An antibody Fv against a bacteriophage protein

The site on this bacteriophage protein is rich in arginine and lysine, whose long, flexible side chains end in well-hydrated charges. A binder has to make up for the water and freedom of motion it takes from them.

Target: MELVRKTRKEFLDLYRMGAFTCVVATQDEVTKSWRLFALNKKGIAVFIEKARGGIREWAGLNYVADFCAAMGIRRWEVHMPGVKSQK

Starting Fv: VH: QVQLQQSGPRLVRPSQTLSLTCAISGDSVSSTFSQWSWIRQSPSRGLEWLGRTDWRNPWQNYYAVSVKSRITVNPDTSRNQFTLQLNSVTPEDTALYYCARIGEKPFKFENDDYWGQGTLVTVSS VL: QSALTQPASVSGSPGQSITISCTGTSSDIGVFEDWSWYQQHPDKAPKVLLYDISLRPSGVSSRFSGSKSGNTASLTISGLQAEDQADYHCSSVDEDNEDVFGGGTKLTVL

The two are predicted to dock like this:
């Protein structure tokens, strides 16, 4: 299935225009890295694309938080789809 | 094997339009996840990204702020190429111009690029 | 001047390791992203060595490694070889989603 991908600037412009109902961090099952997406009003997930292509990922939620703070994203959720305890 | 072949004039007068062409073989200009970019290089400013066109159904263009008022990058699917037009050039636009394919391969977590051979363009009276 | 600052030149002897730094001029943490490094030999187009800070395309030697701390990216070349003599350019994406390049670093292998 093809994902909807926007540049960082396009994503932030949409966010500031009120185009999204929520912003969500979720973990990739294979890499264990975190991705950030937003749902638009039609329920379509929009992801952030890196400058050379590919979906933006972070190694930890602390880095997602730093990104959101720097970009002015004041509310976001964490969805933990089946991640086991590290211990 | 993807190859990019550049063509265009090497001397342009101030105030004229610089037009360069990048012909593509081994890939389609409308391939998904590929970015078709123009970059230039000069001794005084080094490497400068100018702009690109991406097929995202529809085409999306992205331009550097420093040239945004003067630049156009156009894909041409019938000839499998993309072009640079830079209007109202000055001697400061003298540079070695490159076209490049940059992008993620489909269903891979790997990135690669392919560059044209470069075209040295002089803007002079 | 470039928004990314690199040393103008570095040198090293064969077998040594060297590190080239690249620092963004903004003080805002997380502004500069998508760090890449390019190698350029004389009369050749640049070639990507690293993207996304530390990822190597196929065919790039593991002697090339990358890291980032704050707004400073670093390229490390271990086991320096004569063919590593080239210009090295860093790049990143600023807050306006613009690709920016450093001024370049000339590496001399002694």
């Amino acid at each position: 299935m093809e994902l909807v991908r926007k540049t960082r600037k396009e994503f932030l412009d949409l966010y500031r225009m009120g185009a999204f109902t929520c912003v969500v961090a979720t973990q990739d099952e294979v890499t264990k890295s975190w991705r950030l997406f937003a749902l638009n009003k039609k329920g379509i997930a929009v992801f952030i694309e890196k400058a050379r292509g590919g979906i933006r990922e972070w190694a930890g939620l602390n880095y997602v938080a730093d990104f959101c703070a720097a970009m002015g994203i004041r509310r976001w959720e964490v969805h933990m789809p089946g991640v086991k305890s590290q211990k | 094997q993807v190859q990019l072949q550049q063509s265009g004039p090497r001397l342009v007068r101030p105030s004229q339009t610089l037009s360069l062409t990048c012909a593509i073989s081994g890939d389609s200009v409308s391939s998904t996840f590929s970015q078709w970019s123009w970059i230039r290089q000069s001794p005084s400013r080094g490497l400068e990204w100018l702009g690109r066109t991406d097929w995202r159904n529809p085409w999306q263009n992205y331009y550097a702020v420093s040239v945004k008022s003067r630049i156009t990058v156009n894909p041409d699917t019938s000839r499998n190429q993309f072009t640079l037009q830079l209007n109202s050039v000055t001697p400061e636009d003298t540079a070695l111009y490159y076209c490049a394919r940059i992008g993620e391969k489909p269903f891979k977590f790997e990135n690669d690029d392919y560059w044209g051979q470069g075209t040295l363009v002089t803007v002079s009276s | 001047q470039s928004a990314l600052t690199q040393p103008a030149s570095v040198s090293g002897s064969p077998g040594q390791s060297i590190t080239i730094s690249c620092t963004g001029t903004s003080s805002d943490i997380g502004v500069f992203e998508d760090w890449s490094w390019y190698q350029q030999h004389p009369d050749k187009a640049p070639k990507v060595l690293l993207y996304d800070i530390s990822l190597r395309p196929s065919g790039v030697s593991s002697r090339f490694s990358g890291s980032k701390s704050g707004n400073t990216a670093s390229l490390t070349i271990s086991g320096l070889q004569a063919e590593d003599q080239a210009d090295y350019h860093c790049s990143s994406v600023d807050e306006d989603n613009e690709d920016v390049f450093g001024g370049g670093t000339k590496l001399t292998v002694l």

The structures and outcomes here are all computed, so they are plausible estimates rather than measurements. Binder residues carry H: or L: for the heavy or light chain, target residues have no prefix, and numbering runs sequentially along each chain. Each round mutates the reference, the best design so far.

We begin with L:Asp52→Gly in CDR-L2, where the aspartate lies against Lys50 and forms salt bridges with it and Arg56. The variant ranks far lower and cannot be placed reliably on the target. Losing a carboxylate shared by two positive groups is the likely cause.

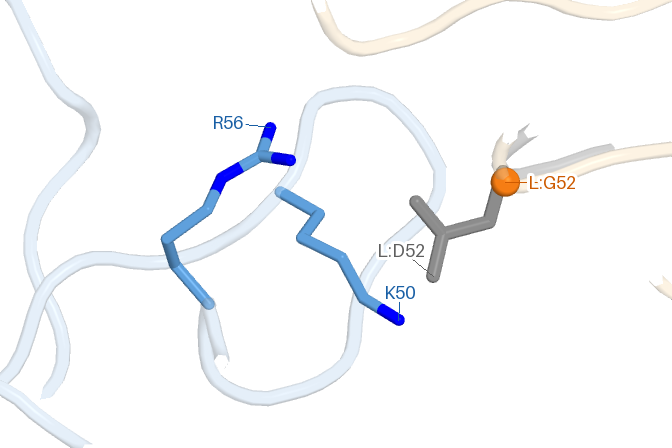
L:Asp52→Gly near Lys50 and Arg56, overlaid on the reference pose, with the old side chain gray, the new residue orange and target residues blue. Only one of the repeated predictions is pictured each time, with dashes for its possible hydrogen bonds; the description keeps to bonds found in a majority of the models.

H:Arg56→Gly changes the CDR-H2 residue that pairs with Glu49. This is a much poorer predicted binder, with no dependable pose. The ion pair probably anchors the heavy chain, though glycine may also loosen the loop.

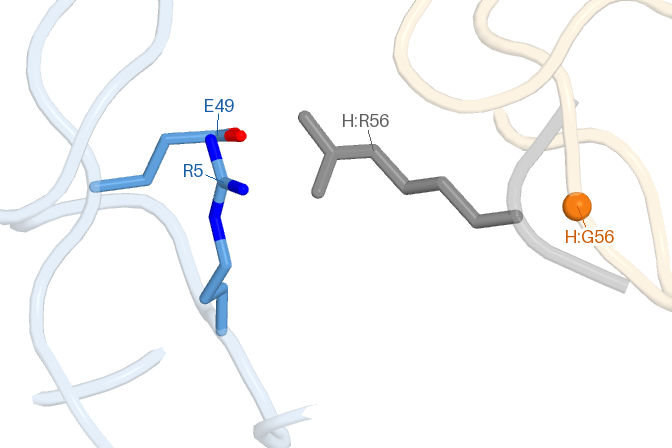
H:Arg56→Gly, overlaid on the reference pose, with target Arg5 and Glu49.

In CDR-L3, L:Val93→Trp replaces a side chain resting on Ala51. It scores far below the reference, and the docking becomes uncertain. An indole is presumably too bulky for the space valine fills.

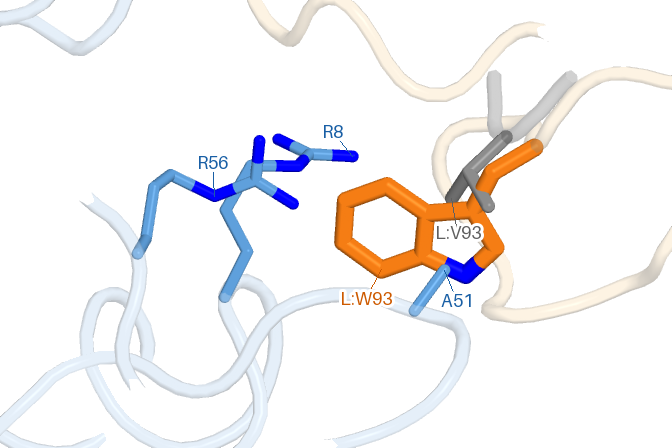
L:Val93→Trp with target Arg8, Ala51 and Arg56.

H:Asp113→Met alters a CDR-H3 residue that only grazes Arg52. The variant ranks lower and has no well-defined pose. So faint a contact explains little, but the aspartate may support the loop's shape or the local charge balance.

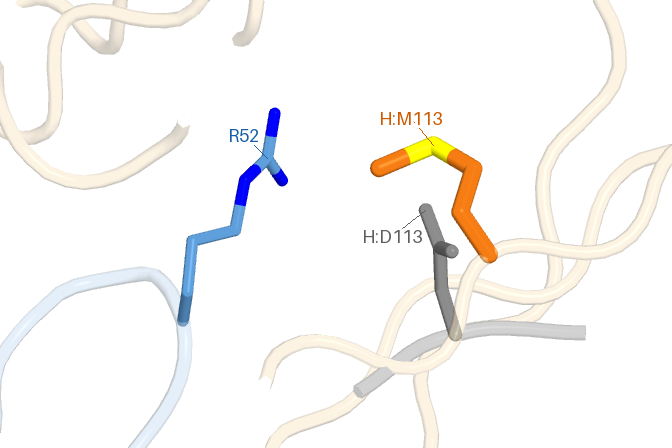
H:Asp113→Met beside target Arg52.

L:Asp99→Glu lengthens a CDR-L3 side chain that has no lasting contact with the target. The result is a better predicted binder and becomes the reference. The glutamate makes no persistent contact either, so the contacts leave this gain unexplained.

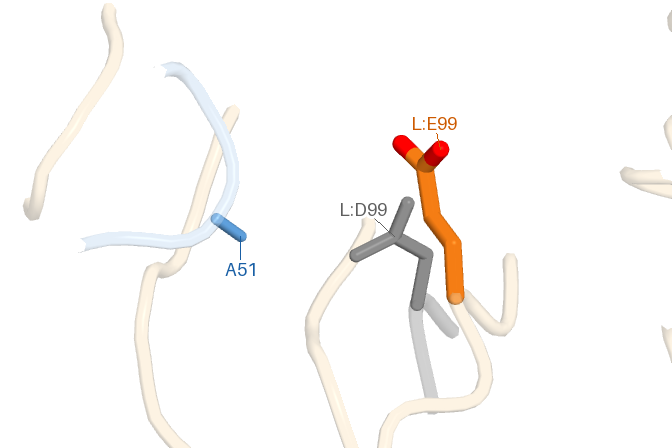
L:Asp99→Glu with target Ala51.

Next comes L:Asp34→Met in CDR-L1. This aspartate sits against Lys50 and Ala51, hydrogen-bonds to the Ala51 backbone and pairs with Arg56. The mutant is predicted to bind far worse, and no convincing complex emerges. Methionine likely fails to replace either polar interaction.

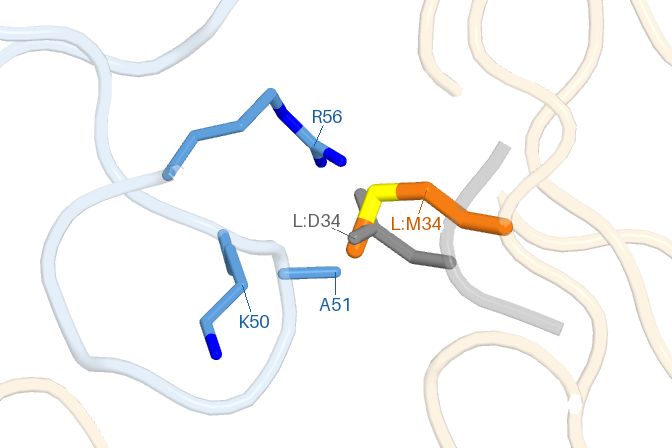
L:Asp34→Met, overlaid on the reference pose, with target Lys50, Ala51 and Arg56.

H:Ile102→Glu puts an acid where a CDR-H3 isoleucine leans on Arg52. It is greatly inferior by the score, and its placement is unreliable. Arginine offers a hydrocarbon stem and a flat face as well as a charge, and here it seems to need nonpolar cover.

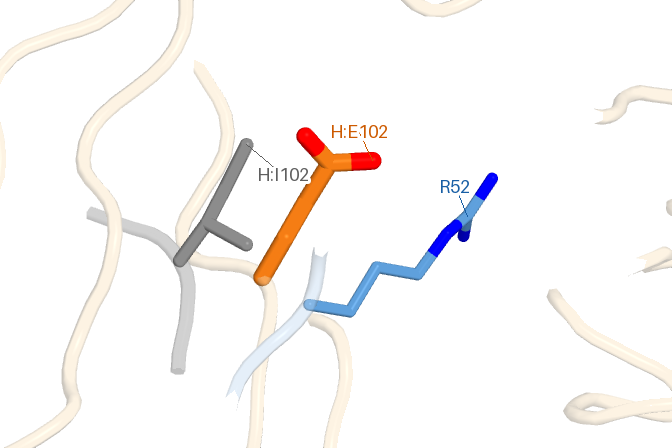
H:Ile102→Glu beside target Arg52.

L:Asp34→Gln returns to the aspartate that engages Lys50, Ala51 and Arg56. The design ranks far lower, without a trustworthy pose. Glutamine can hydrogen-bond, but like methionine it is longer and neutral, suggesting that this position needs aspartate's charge, its short reach, or both.

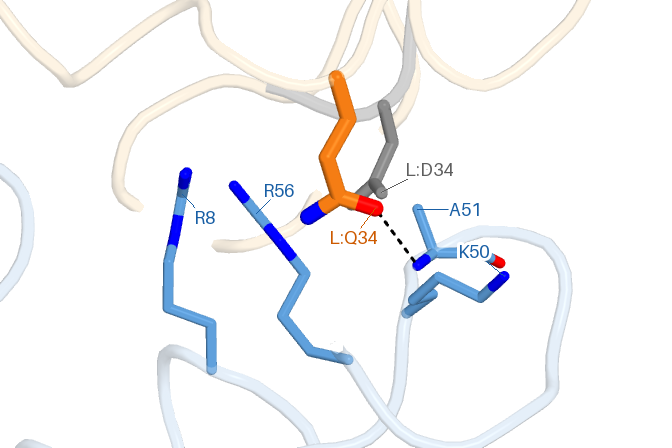
L:Asp34→Gln with target Arg8, Lys50, Ala51 and Arg56.

With L:Asp96→Ser, the change falls on a CDR-L3 residue that brushes Lys9. The ranking is about the same, and the reference stays. Serine touches the lysine just as lightly, so this peripheral charge appears to contribute little.

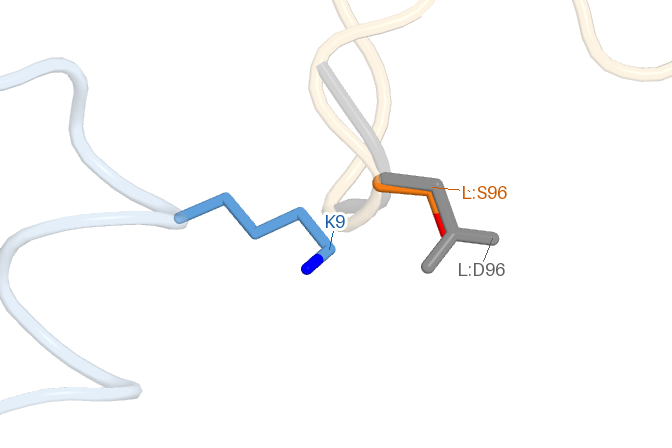
L:Asp96→Ser beside target Lys9.

L:Ile29→Thr swaps a CDR-L1 residue in marginal contact with Ala70. It scores roughly level with the reference and is not kept. The contact fades, apparently at little cost.

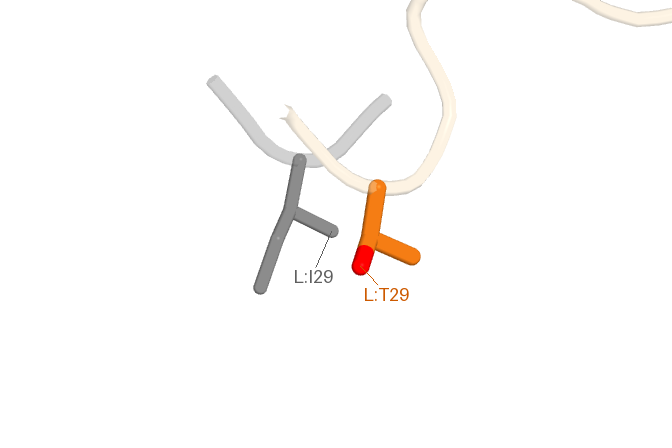
L:Ile29→Thr, with no target residue close enough to be drawn.

L:Asp94→Pro changes a CDR-L3 residue whose backbone hydrogen-bonds to Arg8. This is a poorer predicted binder. Proline only skims Arg8, and the pose shifts: L:Val31 meets Ala70 and L:Phe32 meets Arg8 and Phe67, while hydrogen bonds are lost between H:Asn111 and Arg52 and between the L:Gly30 and L:Val31 backbones and Arg8. The ring probably restricts the backbone in a way that costs more than the new packing repays.

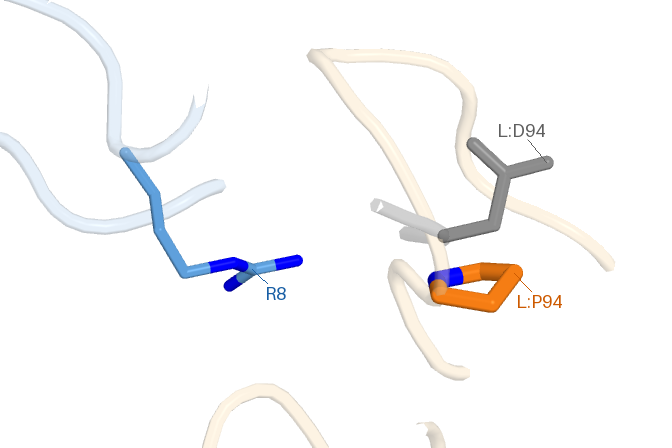
L:Asp94→Pro beside target Arg8.

In CDR-H3, H:Asn111→Glu replaces an amide that lies against Arg52 and hydrogen-bonds to both its backbone and its side chain. The variant scores below the reference. Glutamate finds no stable partner, and L:Asn97 loses touch with Lys9. The shorter amide, able to donate as well as accept hydrogen bonds, seems the better fit.

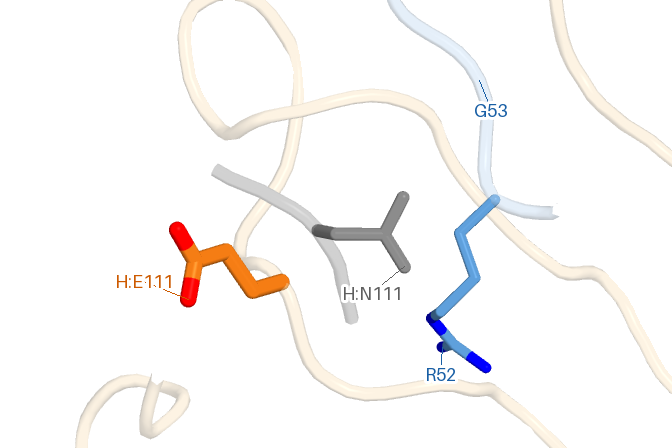
H:Asn111→Glu with target Arg52 and Gly53.

L:Glu33→Asp shortens a CDR-L1 acid that rests on Arg8 and forms salt bridges with Arg8 and Arg56. It ranks far higher and becomes the reference, retaining L:Glu99. The aspartate has no regular target contact, the L:Gly30 and L:Val31 backbones release Arg8, and H:Glu104 leaves Gly53. However, L:Phe32 now settles against Arg8, Phe67 and Ala70. The shorter acid may let the loop seat this ring, a gain that could outweigh the salt bridges. Similar packing arose with L:Pro94, so it is no guarantee of improvement.

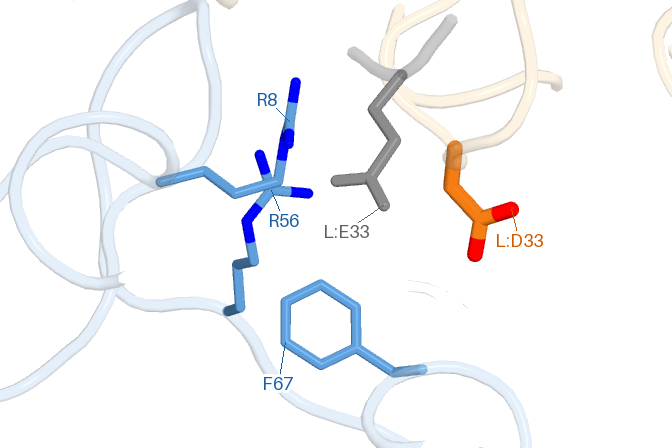
L:Glu33→Asp with target Arg8, Arg56 and Phe67.

L:Phe32→Arg replaces that ring, which in the reference touches Arg8, Phe67, Ala70 and Met71. Predicted binding is far worse. The arginine takes up no steady contact, and the salt bridge from H:Glu104 to Arg5 disappears. A cation presumably suits neither the hydrophobic patch nor the adjacent Arg8.

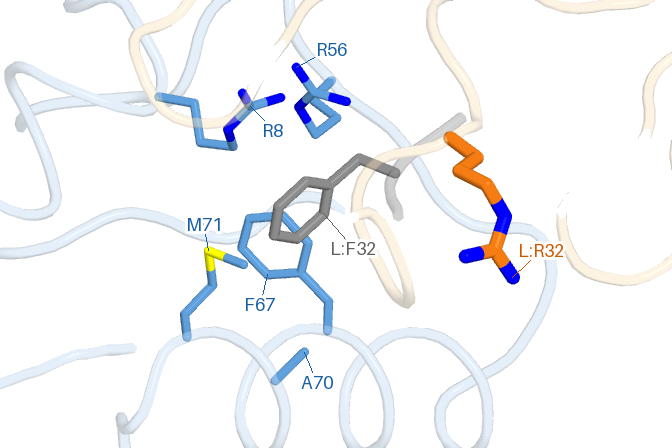
L:Phe32→Arg with target Arg8, Arg56, Phe67, Ala70 and Met71.

L:Ser36→Asp adds a charge at a CDR-L1 position that scarcely reaches Arg52. The design falls far below the reference, even though the aspartate packs against Arg52 and forms a salt bridge with it. The contacts do not explain the loss; perhaps stripping water from a carboxylate in a tight space costs more than the pair returns.

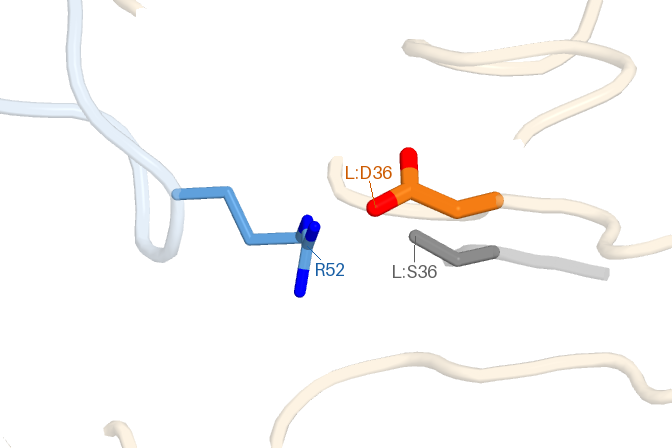
L:Ser36→Asp beside target Arg52.

L:Tyr51→Phe removes the hydroxyl from a framework ring lying against Arg52. The score is essentially unchanged, and the reference keeps tyrosine. Phenylalanine preserves the packing, and H:Glu104 gains a hydrogen bond to the Gly54 backbone. The hydroxyl appears dispensable.

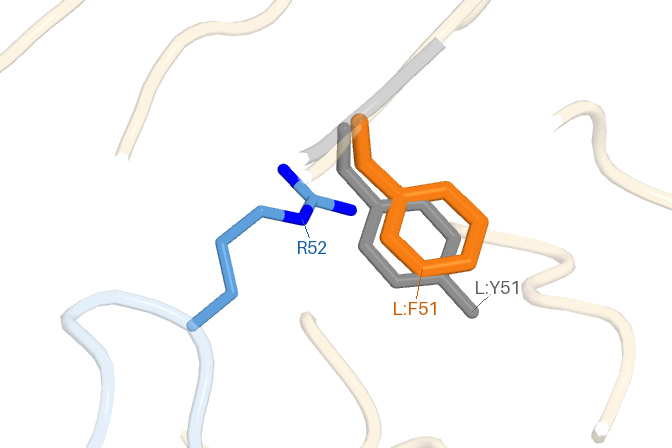
L:Tyr51→Phe beside target Arg52.

The best design carries L:Asp99→Glu and L:Glu33→Asp. It ranks far above the start, and its interface is predicted with confidence.

Final Fv: VH: QVQLQQSGPRLVRPSQTLSLTCAISGDSVSSTFSQWSWIRQSPSRGLEWLGRTDWRNPWQNYYAVSVKSRITVNPDTSRNQFTLQLNSVTPEDTALYYCARIGEKPFKFENDDYWGQGTLVTVSS VL: QSALTQPASVSGSPGQSITISCTGTSSDIGVFDDWSWYQQHPDKAPKVLLYDISLRPSGVSSRFSGSKSGNTASLTISGLQAEDQADYHCSSVDEDNEEVFGGGTKLTVL

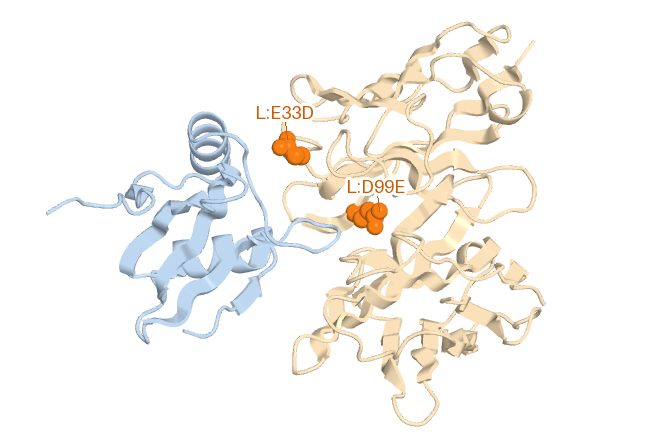
The final complex, with the target pale blue, the binder pale orange and the side chains that differ from the start as orange spheres.

The predictions favor a binder that holds the target's Glu49 to Arg56 segment with precisely placed charges: L:Asp34 for Arg56 and the Ala51 backbone, L:Asp52 for Lys50, and H:Arg56 for Glu49. Arg52 is best served by nonpolar cover from H:Ile102 and an aromatic ring at L:51, alongside a neutral hydrogen bond from L:Tyr38. H:Asn111 and H:Asp113 are also worth keeping, although neither is among the final contacts.

On the target's helices, the predictions favor L:Phe32 against Arg8, Phe67, Ala70 and Met71, with aspartate preferred to glutamate at L:33 and the CDR-L3 backbone free to hydrogen-bond to Arg8. Glutamate at L:99 helps for reasons the contacts do not show. H:Phe33 and H:Glu104 at Arg5, H:Tyr62 at Thr7 and Glu10, and H:Gln35 at Ala51 and Arg52 also belong to the modelled interface, but remain untested.

The changes to avoid are removing the anchoring charges, or placing bulk at L:93, proline at L:94 or arginine at L:32. Positive as this site is, the predictions do not reward simply adding negative charge: every new acid tried around Arg52 ranks lower, even the one that forms a salt bridge.